# A minibinder for an HTH asnC-type domain-containing protein

The site on this HTH asnC-type domain-containing protein combines a β-strand, a group of leucines and several charged side chains. A binder has to satisfy backbone hydrogen bonds and cover nonpolar surface without burying an unpaired charge.

Target sequence: MDKTDERLVAALRHDARASLSDLALQLNLSRTTVRARIERLIQRGDVLGFTVVLKEDVLRDPVRGLMMIGIEGRGTNRITRALQGLKEVRAVHSTNGRWDLIVELGTETLEELDQALAKIRMFEGVQTSETNLLLSTKKST

Starting binder: DEEEVIISASVDQNGIATVALLDENGNIDPLRYPVEKEGEFIRELRREFPDLDDEILDLMISFFEILVRDYLRQ

Modelled complex:
Amino acid sequence: MDKTDERLVAALRHDARASLSDLALQLNLSRTTVRARIERLIQRGDVLGFTVVLKEDVLRDPVRGLMMIGIEGRGTNRITRALQGLKEVRAVHSTNGRWDLIVELGTETLEELDQALAKIRMFEGVQTSETNLLLSTKKST
Amino acid sequence: DEEEVIISASVDQNGIATVALLDENGNIDPLRYPVEKEGEFIRELRREFPDLDDEILDLMISFFEILVRDYLRQ
């Protein structure tokens, strides 16, 4: 982990709500560079990396998920097209590393999210997956 | 004022569940448990977050159950 990655992790530990744009400005890096480094954190299973990606969702769905998918064989393009046809899917990202695709999910309810996960898991060629969930709600005091 | 509560939950490839509660200031207090110990995790949630609203706690439990179900489908 280089010095820039250390600065990124430190910034996220200080403010886990920091946006990708905030991090780029703080670290004097392009948004593209910051996104690539956050993607590496996600590949390692870092909770802070997941949180940044899910908070970038401009649709602001109350229930959000990040599903990482490993695909057997040559099915990546086919599965990407199938994913893009689902109403629950907000974005599909191709990646290099342990996972082939990162899928951003957004729904109104937990039941809808669960049903979307089940549908995606059933796609032919999906071998492994890990899912990260985010819920944003208000607490009255 | 109202506070925004963010609940993050994940299960890794080794079946270790992580549940984190992020407050408005971005503080993180993750709890990690193997999925096969779901009952122990649910009890531990109450001990770790004793002042948490029951509705928020129920949502955290629901997230965990969804992740366990998704993990077991593999």

All structures and binding effects here are computed rather than measured, and they may be mistaken.

The starting binder pairs its first strand with the target's Leu133 to Lys139, while its second helix lies over the target's Leu110, Asp114 and Arg121. Each design adds substitutions to the working design, the best one so far, and is compared with it.

## The middle of the paired strand

Glutamine in place of the binder's Ser10 is predicted to weaken binding. Serine hydrogen-bonds to the target's Asn132 and rests against it, whereas the glutamine design cannot be placed reliably. The longer side chain may not fit so close to the target.

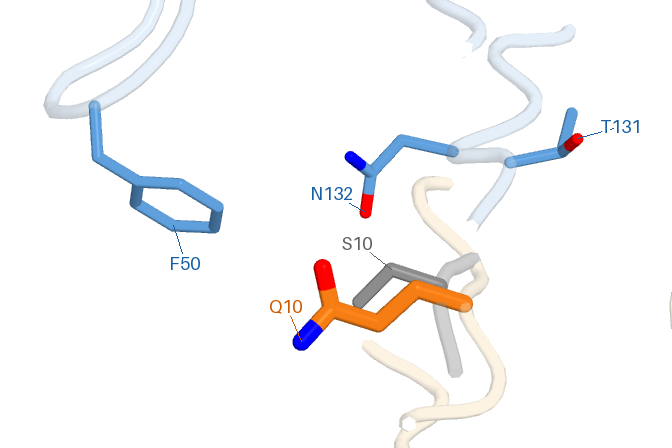
Glutamine in place of Ser10 near the target's Phe50, Thr131 and Asn132, with the old side chain gray, the new one orange and target residues blue. In every panel, a dashed line is a polar contact in that particular model; some don't hold up in repeat predictions, and the text doesn't count them.

With serine in place of the binder's Val11, the design is less likely to bind, by the model. Valine only grazes the target's Glu130 and Thr131, so lost contacts hardly explain why the binding position becomes uncertain. Valine favors β-strands and may help this one hold its shape.

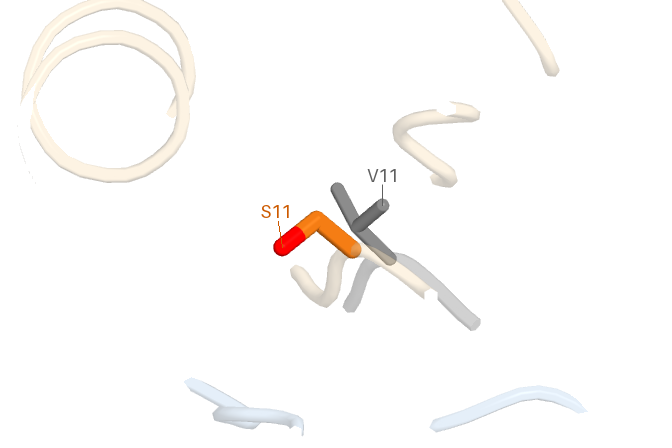
Serine in place of Val11, with no target residue near enough to be drawn.

## The helix tip and the start of the strand

Glutamine in place of the binder's Arg73, with histidine in place of Gln74, is predicted to be harmful. Arg73 forms a salt bridge to the target's Asp114 and lies against Ala118 and Arg121, while Gln73 offers only a hydrogen bond to Arg121. His74 gives up Gln74's contact with the target's Arg121 and its hydrogen bond to the Ser129 backbone. Either loss could matter.

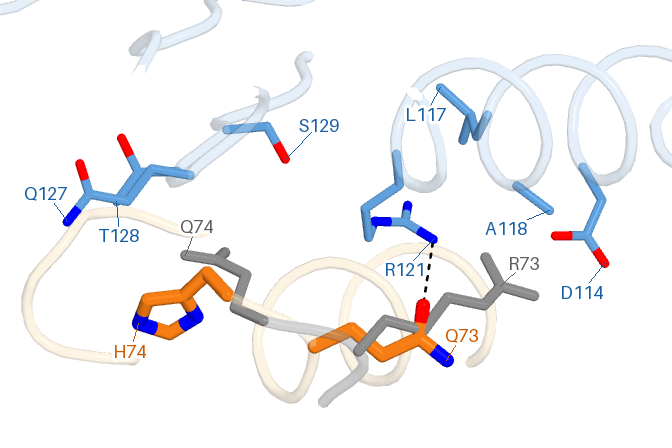
Glutamine in place of Arg73 and histidine in place of Gln74, near the target's Asp114, Arg121 and Ser129.

Lysine in place of the binder's Glu2, together with methionine in place of Ile7, is predicted to weaken binding severely. Glu2 lies against the target's Lys138 and Ile7 pairs with the Leu135 backbone, but the substituted binder has no dependable placement. Repulsion between lysines and the loss of a strand-favoring isoleucine are both plausible causes.

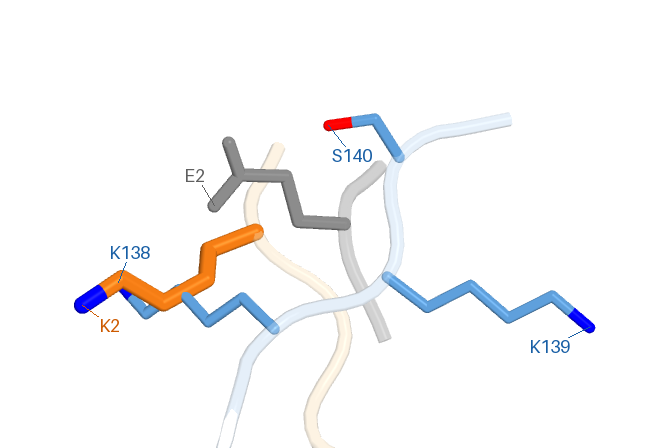
Lysine in place of Glu2, overlaid on the earlier design's pose beside the target's Lys138, Lys139 and Ser140.

A design with threonine in place of the binder's Val5 and glutamate in place of Asp70 is far less likely to bind, by the model. Val5 pairs with the target's Thr137 and touches Lys139, while Asp70 forms a salt bridge to Arg121 and a hydrogen bond to Thr131. The new complex is too uncertain to read. The added hydroxyl or the longer acid could be responsible, and the starting binder remains the working design.

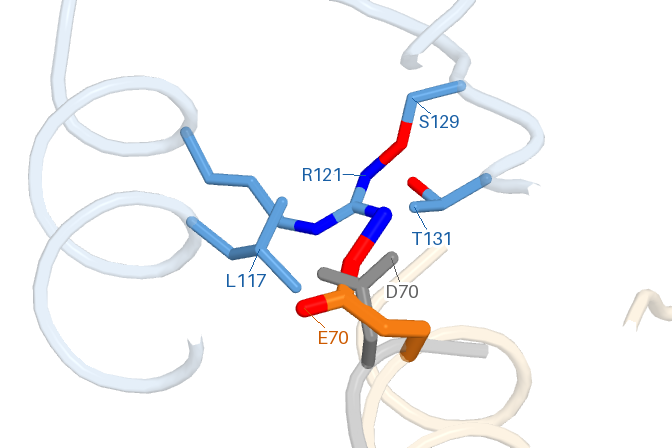
Glutamate in place of Asp70, near the target's Leu117, Arg121, Ser129 and Thr131.

## The leucine patch

Leucine in place of the binder's Phe63 is predicted to strengthen binding greatly. The ring sits among the target's Leu110, Leu133, Leu134 and Leu135, and leucine keeps these neighbors except Leu134. Elsewhere, the binder's Leu22 reaches the target's Arg17, and its Gly26 pairs with the Ala16 backbone. An aliphatic side chain may let the binder settle more closely than a rigid ring allows. This becomes the working design.

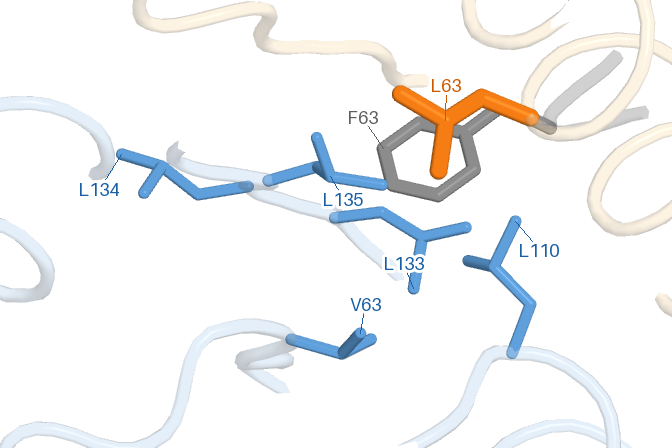
Leucine in place of Phe63, among the target's Val63, Leu110, Leu133, Leu134 and Leu135.

Glutamate in place of the binder's Leu52, with methionine in place of Leu63, is predicted to be very helpful. Leu52 has no lasting target contact, whereas Glu52 forms a salt bridge to the target's Lys139. Met63, flexible and still nonpolar, regains the target's Leu134 and keeps the other leucines. Both changes make chemical sense, but their contributions cannot be separated, and both are carried forward.

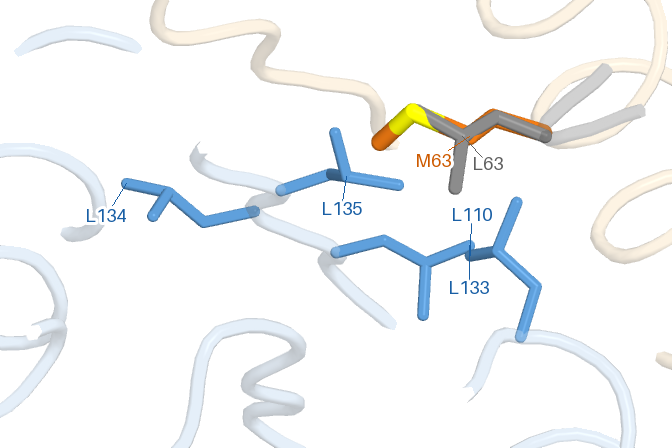
Methionine in place of Leu63, against the target's Leu110, Leu133, Leu134 and Leu135.

## The N-terminus and the rim

Glycine in place of the binder's Asp1, with glutamate in place of Ser62, is predicted to leave binding about the same. Position 1 pairs with the target's Thr141 through its backbone either way. Glu62 rests on the target's Leu110, which serine only brushes, but the added contact brings no evident benefit. The working design stays as it is.

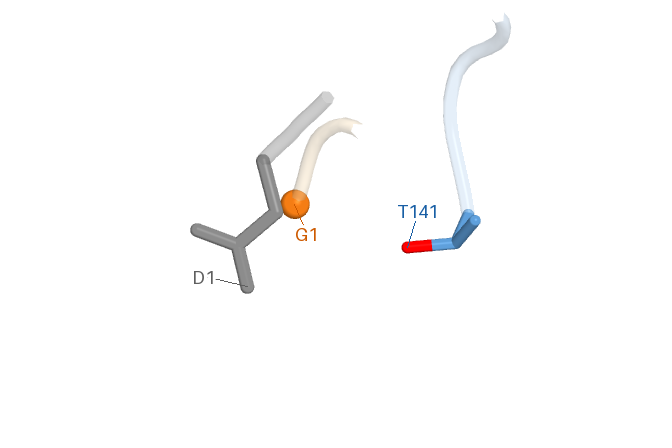
Glycine in place of Asp1, next to the target's Thr141.

On its own, glycine in place of the binder's Asp1 is predicted to be harmless, with no gain either. The backbone hydrogen bond to the target's Thr141 persists, which suggests that the side chain matters little. The working design keeps its aspartate.

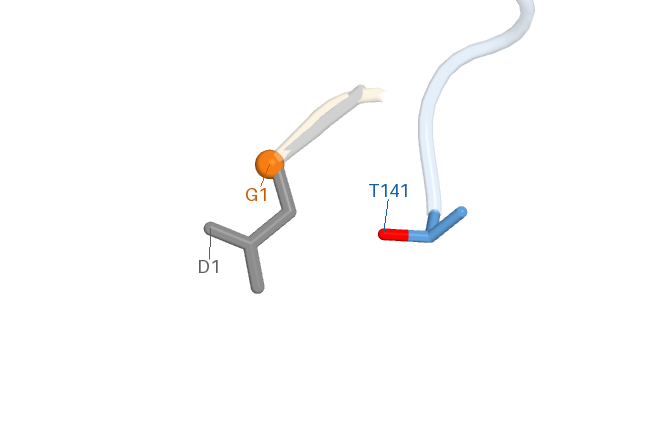
Glycine in place of Asp1 as a lone substitution, beside the target's Thr141.

With glutamine in place of the binder's Asp23 and glutamate in place of Ser62, the design is more likely to bind, by the model. Asp23 has a backbone-mediated hydrogen bond with the target's Arg17, while Gln23 bonds to Lys139, and Glu62 again rests on Leu110. The binder's Asp12, Pro30 and Gln74 gain contacts with the target's Glu130, Val47 and Arg121 respectively, although its Gly26 lets go of Ala16. Glu62 appeared neutral earlier, but Gln23 is not tested alone, so the gain belongs to the pair. Both enter the working design.

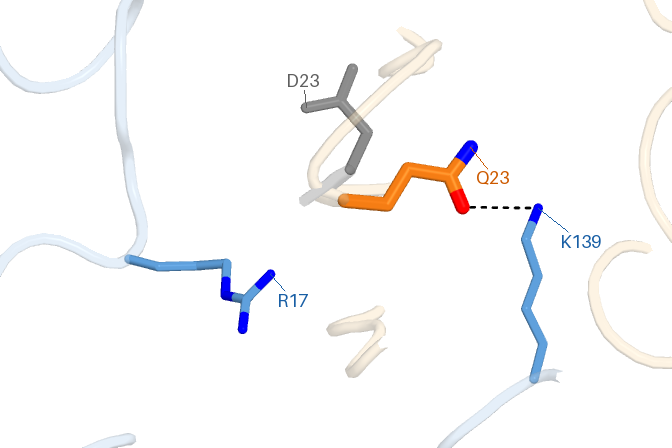
Glutamine in place of Asp23, with the target's Arg17 and Lys139.

## Side chains along the strand and helix

Glutamate in place of the binder's Ile6, with glutamine in place of Ile56, is predicted to be very harmful. Glu6 keeps isoleucine's contact with the target's Leu134 and adds salt bridges to Arg60 and Arg64 and a hydrogen bond to Ser136. Gln56 leans on the target's Lys139, which Ile56 only skims. However, the binder's Glu4 loses the target's Ser136, and its Ser8 loses Phe50 and Thr51. The new contacts may not repay the cost of shedding water from a charge or removing isoleucines that support the fold.

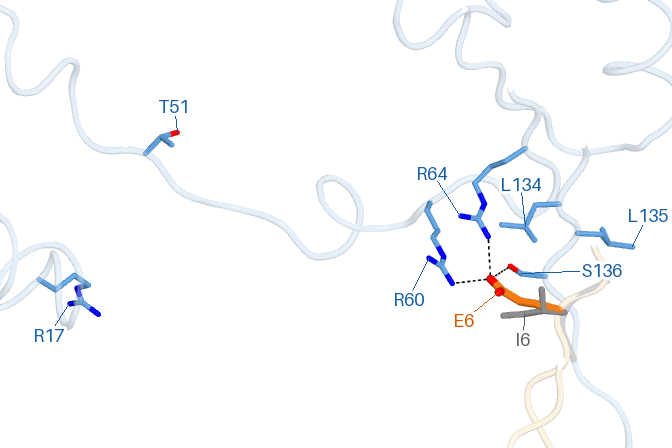
Glutamate in place of Ile6, near the target's Arg60, Arg64, Leu134 and Ser136.

The model predicts weaker binding with leucine in place of the binder's Asp1 and glutamate in place of Leu59. Leu1 keeps the hydrogen bonds to the target's Thr141, and Glu59 still touches Leu135, though it brings a charge to a nonpolar contact. The binder's Ser8 and Ser10 also slip off the target's Phe50. Since position 1 tolerates glycine, Glu59 is the likelier cause, but it is not tested alone.

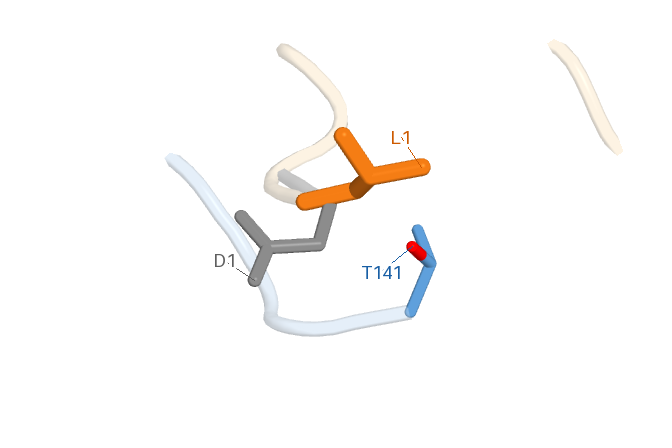
Leucine in place of Asp1, beside the target's Thr141.

Isoleucine in place of the binder's Arg69 is predicted to weaken binding. Arginine forms a salt bridge to the target's Asp114, while isoleucine finds no stable contact, and the binder's Gln74 loses its hydrogen bond to Arg121. A long, positive side chain appears to suit this position.

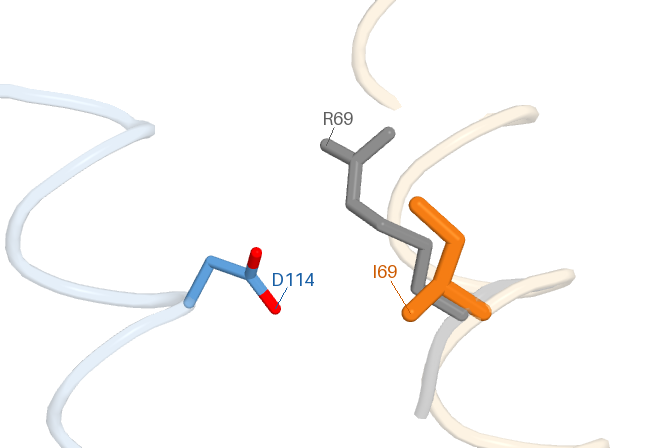
Isoleucine in place of Arg69, opposite the target's Asp114.

Lysine in place of the binder's Ser8 is predicted to make little difference. Serine touches the target's Phe50 and hydrogen-bonds to Thr51, whereas lysine lies along Leu134. The new contact may offset those lost, and the working design retains serine.

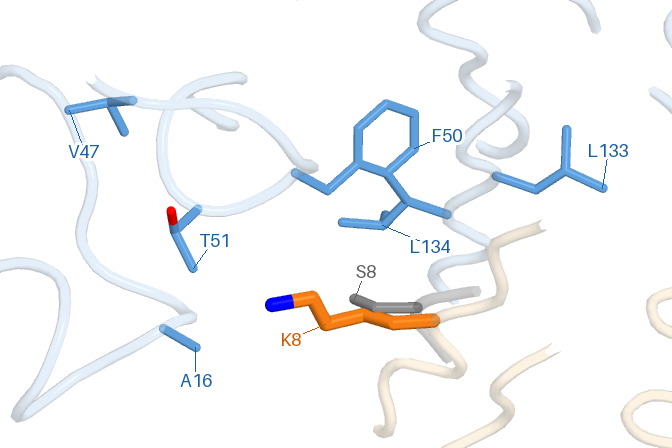
Lysine in place of Ser8, near the target's Phe50, Thr51 and Leu134.

A binder with asparagine in place of Ile56 and methionine in place of Arg73 is less likely to bind, by the model. Asn56 turns a glancing contact into hydrogen bonds with the target's Thr137 and the Lys138 backbone. Met73 still touches the target's Arg121 but cannot keep the salt bridge to Asp114. That loss echoes the Gln73 design, though removing Ile56 could also contribute.

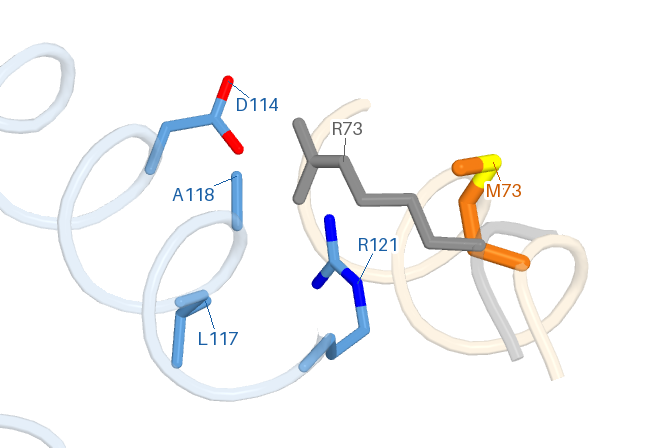
Methionine in place of Arg73, near the target's Asp114, Leu117, Ala118 and Arg121.

Aspartate in place of the binder's Glu3, with valine in place of Thr18, is predicted to be harmful. Asp3 preserves backbone pairing with the target's Lys139 and also touches Thr141. Val18 loses threonine's contact with the target's Val47, and the binder's Pro30 loses Val47 too. This separation, or aspartate's poor strand propensity, might explain the result.

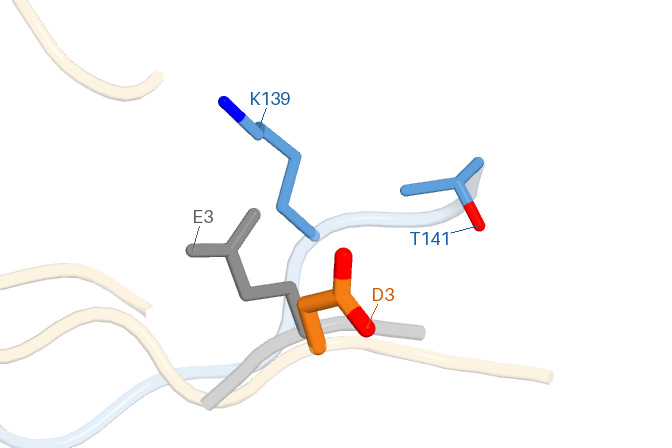
Aspartate in place of Glu3, beside the target's Lys139 and Thr141.

## What the site favors

The best design overall carries glutamine in place of Asp23, glutamate in place of Leu52 and Ser62, and methionine in place of Phe63. It is predicted to bind far better than the starting binder, with a confidently modelled interface.

Final binder: DEEEVIISASVDQNGIATVALLQENGNIDPLRYPVEKEGEFIRELRREFPDEDDEILDLMIEMFEILVRDYLRQ

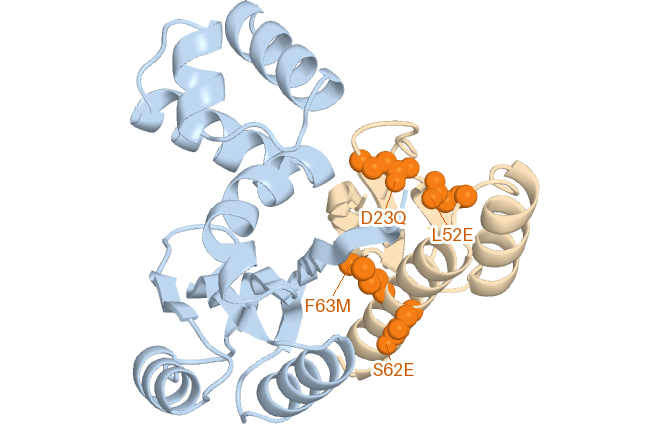
The whole final complex, with the target pale blue, the binder pale orange and the side chains that differ from the start as orange spheres.

The predictions favor a binder strand whose odd positions, from 1 to 11, pair with the target backbone from Thr141 to Thr131. They prefer small Ser10 to glutamine and Val11 to serine, while tolerating glycine at position 1 and lysine at position 8. Over the target's leucines, they favor an aliphatic side chain at binder position 63, with methionine in the best design, supported by nonpolar Leu59, Ile66 and Leu67.

Around that patch, the predictions favor the binder's Arg69 and, less directly, Arg73 facing the target's Asp114. The best design also sets Asp70 against the target's Arg121, and Glu52 and Gln23 against Lys139. The model argues against phenylalanine at binder position 63 and against giving up the salt bridges to Asp114. On the evidence of paired substitutions only, it also discourages polar replacements for the binder's Ile6, Ile56 and Leu59, even where they add hydrogen bonds or salt bridges.